# Fitting a nanobody to an adenylate kinase family enzyme

This site asks a binder to cover exposed aromatic and aliphatic side chains while accommodating the charges and backbone groups among them, which lose water on burial and need new partners. The target is an adenylate kinase family enzyme from Bacillaceae, and the binder is a 117-residue nanobody. All structures and binding effects here are computed, not measured.

Target sequence: MKKIIIVGSGGAGKSTLAQQLGDKLHIPVHHLDSYFWKPNWVSISREELVDIQLGLMQQDSWIVDGNYSGTLDLRLKQADTVIFLNYPTWRCLYGIVKRRIQYHNKTRPDMGEGCTEKLDMEFFKWVARFQKDKAPKLKRKIKAASHINYIELNSPKQTHNFLQHV

Starting nanobody: QVQLAESGGGLVQPGGSLRLSCSASGGDFDIDFMGWYRQAPGKQRELVASISFEDGGKTNYADSVKGRFTISRDNVEKRVYLEMNNLKPEDTAVYYCNALVDDGDYWGQGTQVTVSS

Predicted complex (target, then binder):
Amino acid sequence: MKKIIIVGSGGAGKSTLAQQLGDKLHIPVHHLDSYFWKPNWVSISREELVDIQLGLMQQDSWIVDGNYSGTLDLRLKQADTVIFLNYPTWRCLYGIVKRRIQYHNKTRPDMGEGCTEKLDMEFFKWVARFQKDKAPKLKRKIKAASHINYIELNSPKQTHNFLQHV
Amino acid sequence: QVQLAESGGGLVQPGGSLRLSCSASGGDFDIDFMGWYRQAPGKQRELVASISFEDGGKTNYADSVKGRFTISRDNVEKRVYLEMNNLKPEDTAVYYCNALVDDGDYWGQGTQVTVSS
């Protein structure tokens, strides 16, 4: 695999996986968020987004990280591999709750601040909306691209095992 | 067809505040970005603020509005908001909602904001 798309929920570790995979395969990594936020642009148009992506994909190898489903079809035409980080909502919440229970009755040296980051409803809503609203649409677009190697990673353990065997 | 509906414009005194709202409707679509642009008479349309509907909701502001305006979003309702504080006469313009979605760029009809004593 030389032309890789990475998609998935925000906060699932797409950028981390992209960097780790790029380091291991010696392939350039492009984070789409970094290219779309140029302060000098008067307006952001679809044509500009397309031009940026076409420029990136002219290289012989690349890893592109980011959903941006409005231009995903463009990337799917050029990619040989799509990696979908599709962690279930309950895994994120279970891990947070487990850590809170584990340290509940003990001195926690780093817990005096950021208590609002635990199981707040905004974090839960954000993660749950990806699974309901975004993930099915991303899968449909990916499956329509018959030429592509599709890799779905449903847990941090699967992601770790994947990285070990590349 | 995607349609954008703006509200919240009006007349306000210098130092005042307004809150603009924009909602996107018209079927099943994904939004990549929403934002606010403005056009004063005799000037080109300029970016005021934009917000990503992806990863973490990154924002961008024109230098002239930093610290005074705040953009926010509601991904579920497909809405964007602009809180405008400490308004100045130079902020007088027609404000346009913009959305970058699956199949193109869409614009609202515009809402007038007038800052005058």
């Amino acid at each position: 695999m030389k032309k890789i798309i990475i998609v998935g929920s925000g906060g699932a570790g797409k950028s981390t996986l992209a960097q780790q995979l790029g380091d291991k395969l010696h392939i350039p990594v492009h984070h789409l968020d970094s290219y779309f936020w140029k302060p000098n642009w008067v307006s952001i148009s679809r044509e500009e987004l397309v031009d940026i992506q076409l420029g990136l994909m002219q290289q012989d190898s690349w890893i592109v990280d980011g959903n941006y489903s409005g231009t995903l079809d463009l990337r799917l035409k050029q990619a040989d591999t799509v990696i979908f980080l599709n962690y279930p909502t309950w895994r994120c919440l279970y891990g947070i709750v487990k850590r809170r229970i584990q340290y509940h009755n003990k001195t926690r040296p780093d817990m005096g601040e950021g208590c609002t980051e635990k199981l707040d409803m905004e974090f839960f809503k954000w993660v749950a909306r990806f699974q309901k609203d975004k993930a099915p649409k991303l899968k449909r677009k990916i499956k329509a691209a018959s030429h592509i190697n599709y890799i779905e990673l449903n847990s941090p353990k699967q992601t770790h095992n994947f990285l070990q065997h590349v | 067809q995607v349609q954008l509906a703006e509200s919240g414009g009006g007349l306000v005194q210098p130092g005042g505040s307004l809150r603009l709202s924009c909602s996107a409707s018209g079927g099943d679509f994904d939004i990549d970005f929403m934002g606010w642009y403005r056009q004063a008479p005799g000037k080109q349309r300029e970016l005021v603020a934009s917000i990503s509907f992806e990863d973490g909701g990154k924002t961008n502001y024109a230098d002239s509005v930093k610290g005074r305006f705040t953009i926010s979003r509601d991904n579920v309702e497909k809405r964007v908001y602009l809180e405008m504080n400490n308004l100045k006469p130079e902020d007088t313009a027609v404000y346009y909602c913009n959305a970058l979605v699956d199949d193109g760029d869409y614009w609202g009809q515009g809402t007038q904001v007038t800052v005058s004593s």

Numbering runs sequentially along each chain, without an antibody scheme. Swaps are always in the binder, and each variant builds on the running best, initially the starting nanobody.

## D102G and G104Y

This CDR3 pair is flagged as probably looser than the running best. Beforehand, binder D102 hydrogen-bonds through its backbone to target R46, which binder G104 only brushes. Glycine could still make that bond, so altered loop flexibility may be the trouble, but the variant cannot be placed reliably enough to tell. Neither swap is kept.

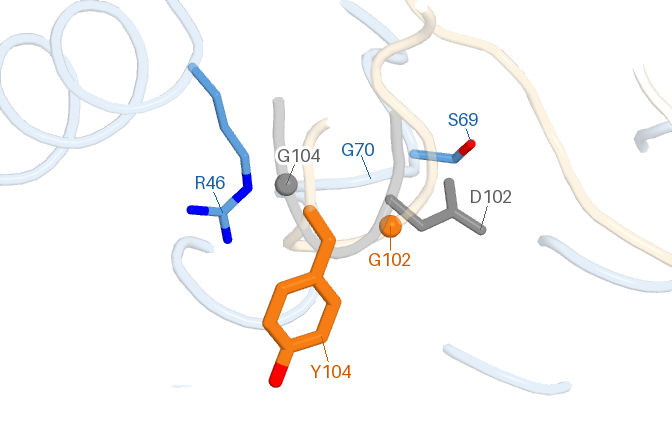
D102G and G104Y near target R46, S69 and G70, with old side chains gray, new ones orange and target residues blue. In every panel, a dashed line is a polar contact in that particular model; the description keeps to bonds found in a majority of the models.

## G56P

Against the target, G56P is predicted to perform on par with the running best. The CDR2 glycine has no lasting contact, and proline merely grazes target D33. Binder D55 trades its salt bridge with target K14 for a hydrogen bond to the target G11 backbone, while binder L100 leaves target L49. These shifts apparently add up to little, and glycine stays.

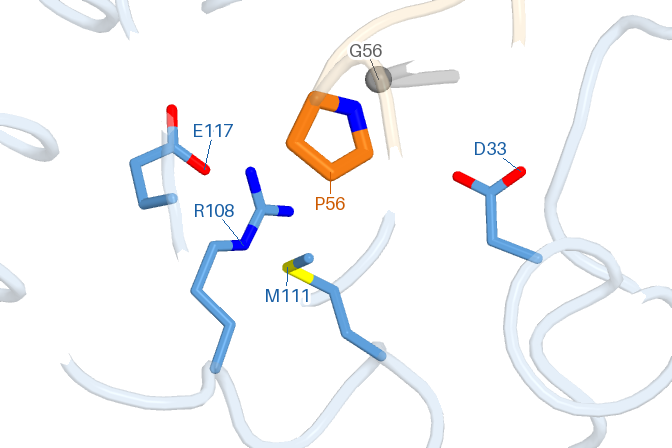
G56P with target D33, R108, M111 and E117.

## D28W and D55V

In models of the complex, this variant binds less favorably than the running best. Binder D28 in CDR1 and D55 in CDR2 form salt bridges with target K137 and K14, respectively. Losing both may outweigh any relief of the repulsion between D55 and target D33, though the new pose is uncertain. Both aspartates stay.

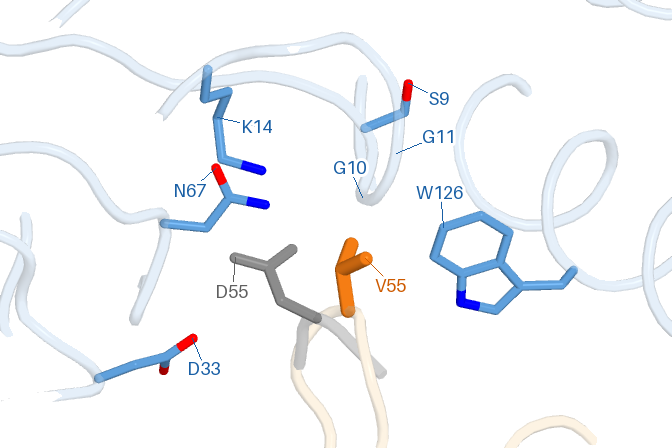
D55V, overlaid on the earlier pose, near target G11, K14 and D33.

## F29W

For F29W, the interface is predicted to bind worse. The CDR1 phenylalanine hardly reaches target K137, and the variant has no dependable pose, so contacts do not explain the result. This position often faces inward in nanobodies, where tryptophan might disturb the loop. The swap is dropped.

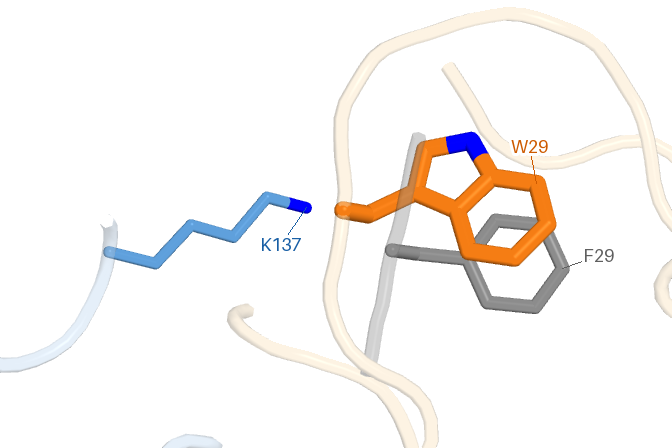
F29W beside target K137.

## D32R, S52K and D102W

In this variant, the predicted interaction is weakened. Originally, binder D32 in CDR1 lies against target Y68 and hydrogen-bonds to the backbone of S69 and G70. Binder S52 in CDR2 meets target W37, and the binder D102 backbone bonds to target R46. Larger side chains may crowd these contacts, but without a trustworthy pose or separate tests, no one swap can be blamed. All are discarded.

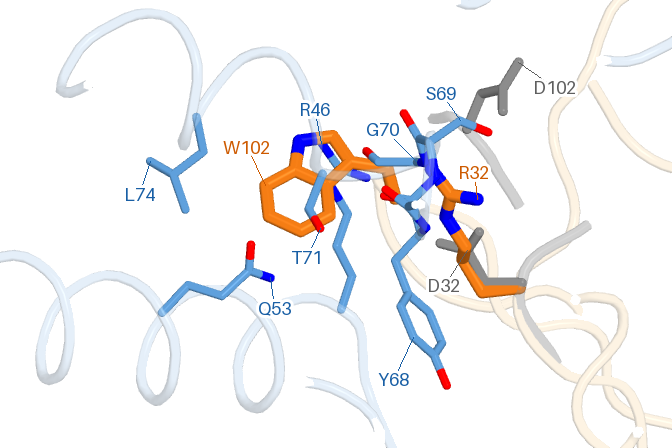
D102W and D32R, overlaid on the earlier pose, near target R46, Y68, S69 and G70.

## D32F and S50F

This pair is flagged as probably looser than the running best. Phenylalanine cannot reproduce the side-chain hydrogen bonds of D32 to the target backbone, a plausible cost, while S50F adds bulk where CDR2 touches target W37. Where either ring ends up is unresolved, and the starting design stands.

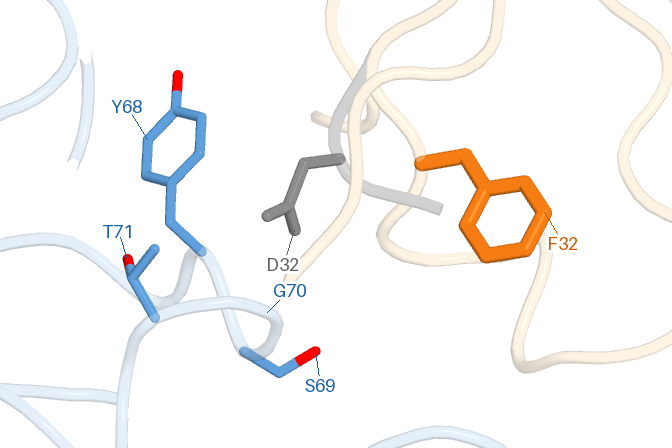
D32F, overlaid on the earlier pose, against target Y68, S69, G70 and T71.

## F33I

Against the target, F33I is predicted to outperform the running best. The CDR1 phenylalanine contacts target F36, W37, L49 and Y68, and isoleucine retains all but F36. In the binder framework, L47 now reaches target V42, and N60 hydrogen-bonds to the target W41 backbone. A smaller hydrophobe may let the framework settle closer. F33I is carried forward.

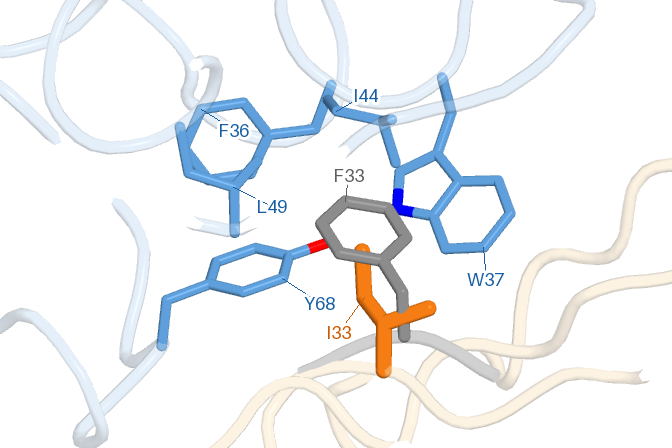
F33I among target F36, W37, I44, L49 and Y68.

## D32L and D105R

In the modelled complex, this variant binds far less favorably than the running best. Both aspartates hydrogen-bond to target backbone: D32 at S69 and G70, and D105, in CDR3, at R46, against which it also rests. Leucine offers no side-chain acceptor, and arginine would bring positive charge toward target R46. Either could hurt, though no reliable pose emerges. Neither is kept.

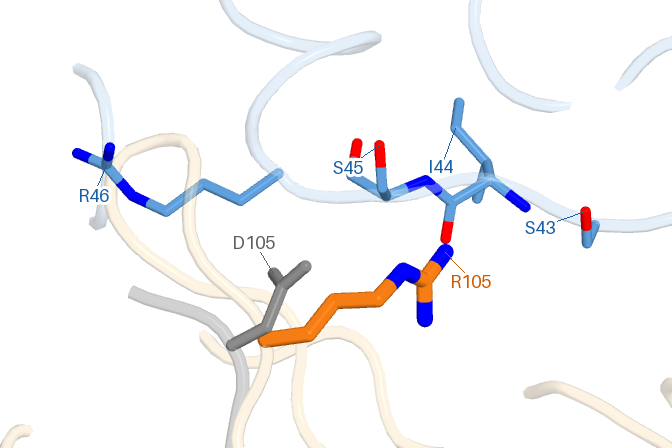
D105R, overlaid on the earlier pose, beside target S43, I44, S45 and R46.

## G57F and D105Y

For this variant, the interface is predicted to bind far worse, and its geometry is uncertain. D105Y removes the carboxylate that engages target R46. Binder G57 has no persistent target contact, but glycine may permit a CDR2 turn that phenylalanine resists. The two effects cannot be separated, and both swaps are dropped.

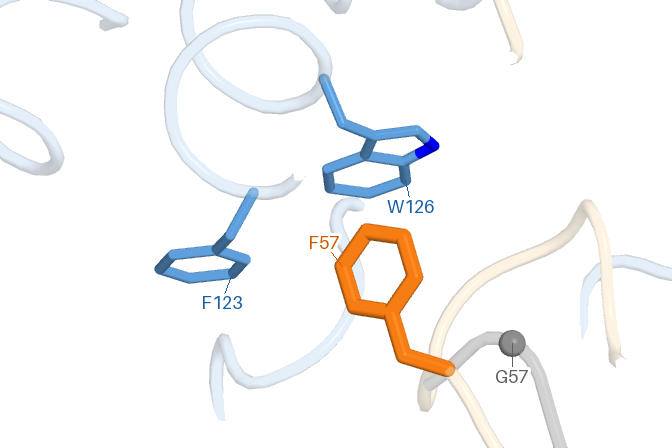
G57F with target F123 and W126.

## G56P and V101T

With this pair, the predicted interaction is strengthened. Proline again just grazes target D33. In CDR3, the backbone hydrogen bond from V101 to target R46 gives way to faint threonine contacts with target R46 and G70, and the framework contacts gained with F33I disappear. The contacts therefore do not explain the gain. G56P alone was neutral, but on a different background, so V101T cannot claim the credit. Both are carried forward.

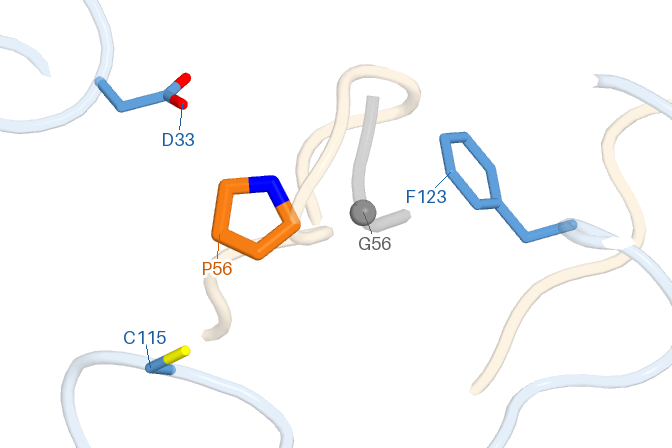
G56P with target D33, C115 and F123.

## S52I

S52I is flagged as probably much looser than the running best. Here the serine hydrogen-bonds to target Y68, whereas isoleucine presses against target F36 and Y68. Binder P56 gains target F123, but binder I33 leaves Y68, framework Y37 loses its bond to the target I44 backbone, and binder D55 loses a salt bridge with target R99. The branched side chain seems to wedge other contacts apart, so serine stays.

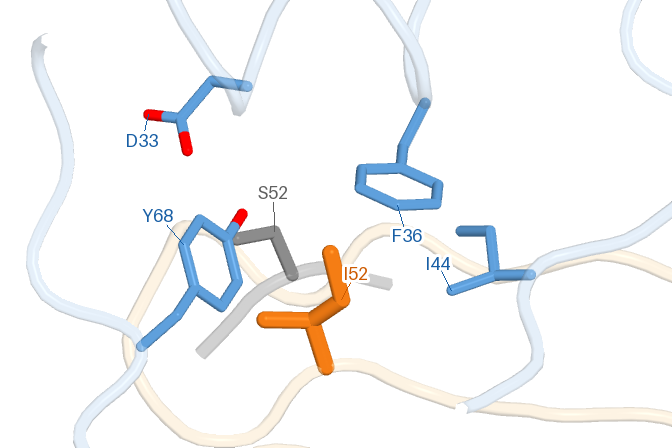
S52I among target D33, F36, I44 and Y68.

## E54N

Against the target, E54N is expected to perform worse than the running best. The CDR2 glutamate lies along target N67 and Y68, hydrogen-bonding to N67 and the Y68 backbone. Asparagine retains only the packing against Y68. Shorter and uncharged, it probably cannot sustain the same bonds, and glutamate is retained.

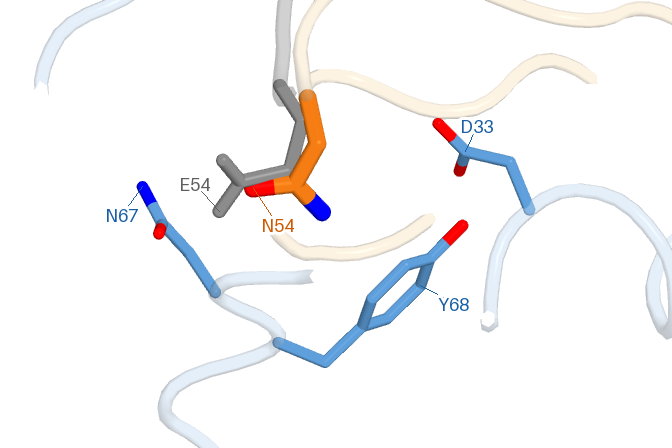
E54N beside target D33, N67 and Y68.

## S50N

In models of the complex, S50N binds about as favorably as the running best. Serine here touches target W41, while asparagine touches target W37 instead. Exchanging one tryptophan contact for another appears to be an even trade, and the swap is not adopted.

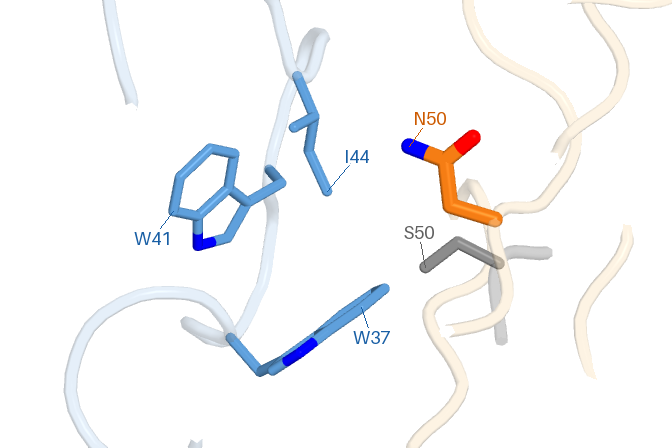
S50N with target W37, W41 and I44.

## F53Y and L100I

For this variant, the interface is predicted to bind no differently. CDR2 position 53 remains peripheral, skimming target K134 instead of F123. In CDR3, leucine touches target S45, while isoleucine also reaches I44, R46 and L49. CDR1 gains contacts, including a salt bridge from binder D28 to target R140, but binder I33, D55 and V76 lose target Y68, R99 and W126, respectively. Gains and losses may cancel, and the running best is unchanged.

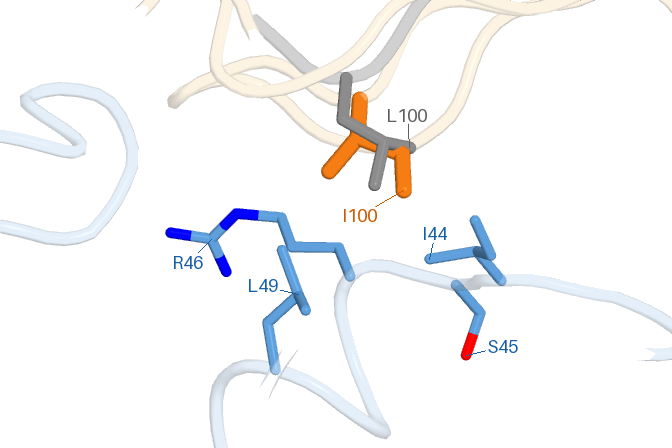
L100I against target I44, S45, R46 and L49.

## D55G and D103R

In this variant, the computed interaction is strengthened. Binder D55 gives up contacts with target G10, G11 and R99, and its packing against target F123 fades to a glancing glycine contact with F123 and W126. Position 103 in CDR3 has no stable partner either way.

Elsewhere, the binder F53 backbone bonds to target W126, and binder P56 and R73 meet target F123 and E122, respectively. Binder N75 and V76 leave W126, and binder E54 stops packing against target N67. Glycine may let CDR2 reseat, or the reduced negative charge may help. Both swaps are carried forward.

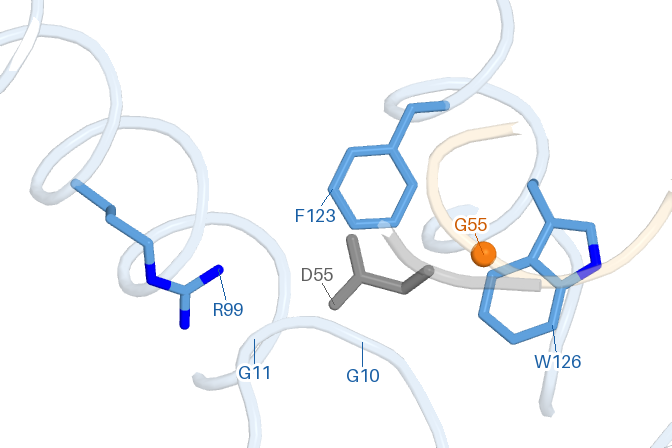
D55G near target G10, G11, R99, F123 and W126.

## S50F and L100I

This pair is flagged as probably tighter than the running best. Where serine touches only target W37, phenylalanine spans W37, W41 and I44. Isoleucine extends leucine's contacts with target I44 and S45 to R46 and L49, while binder D102 and D105 gain target G70 and S45, respectively.

Fuller coverage of this hydrophobic patch is a plausible reason. Both swaps appeared earlier without a gain, but with other partners and backgrounds, so their shares remain unknown. Both are kept.

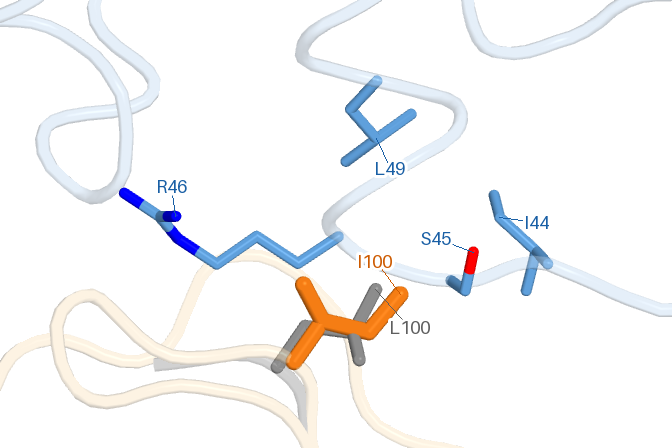
L100I with target I44, S45, R46 and L49.

## S52G, F53L and P56I

Against the target, this CDR2 variant is predicted to perform better than the running best. Glycine surrenders serine's hydrogen bond to target Y68 and most of its contact with target W37. Leucine only skims target W126, to which the F53 backbone had bonded, and isoleucine takes over proline's contact with target F123. Framework L47 gains target S43. These contacts hardly account for the improvement, though a less constrained loop might fit more comfortably. All three swaps are kept.

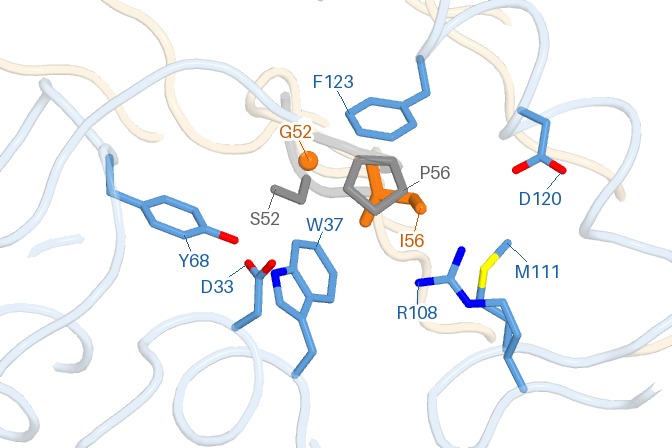
P56I and S52G near target D33, W37, Y68 and F123.

## The accumulated swaps and what this target wants

That last variant is the overall best, predicted to bind far better than the start, with a confidently modelled interface. It carries F33I, S50F, S52G, F53L, D55G, G56I, L100I, V101T and D103R.

Final nanobody: QVQLAESGGGLVQPGGSLRLSCSASGGDFDIDIMGWYRQAPGKQRELVAFIGLEGIGKTNYADSVKGRFTISRDNVEKRVYLEMNNLKPEDTAVYYCNAITDRGDYWGQGTQVTVSS

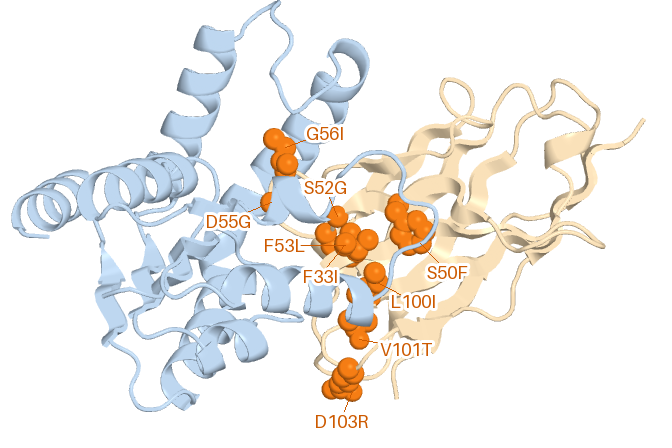
The final complex, with the target pale blue, the binder pale orange and side chains that differ from the start as orange spheres.

The predictions favor acidic anchors around a hydrophobic center. Binder D32 and D105 hydrogen-bond to target backbone at S69, G70 and R46. Binder D28 and D30 pair with target K137, with D30 also reaching K141, and glutamate is preferred over asparagine at binder position 54, beside target N67 and Y68.

In the center, the target patch from W37 to L49 is covered by isoleucines at binder positions 33 and 100 and phenylalanine at 50, supported by framework Y37, L47 and N60. The favored CDR2 has glycines at 52 and 55 and a hydrophobe at 56 against target F123. Only F33I is shown to help on its own, so the other swaps are supported as combinations.

The predictions argue against bulk at binder position 52 and tryptophan at 29. Every variant replacing D32, D102 or D105 also fares worse, although always with another swap present. The favored approach is to fit the hydrophobic patch closely while preserving the hydrogen bonds to the target's backbone.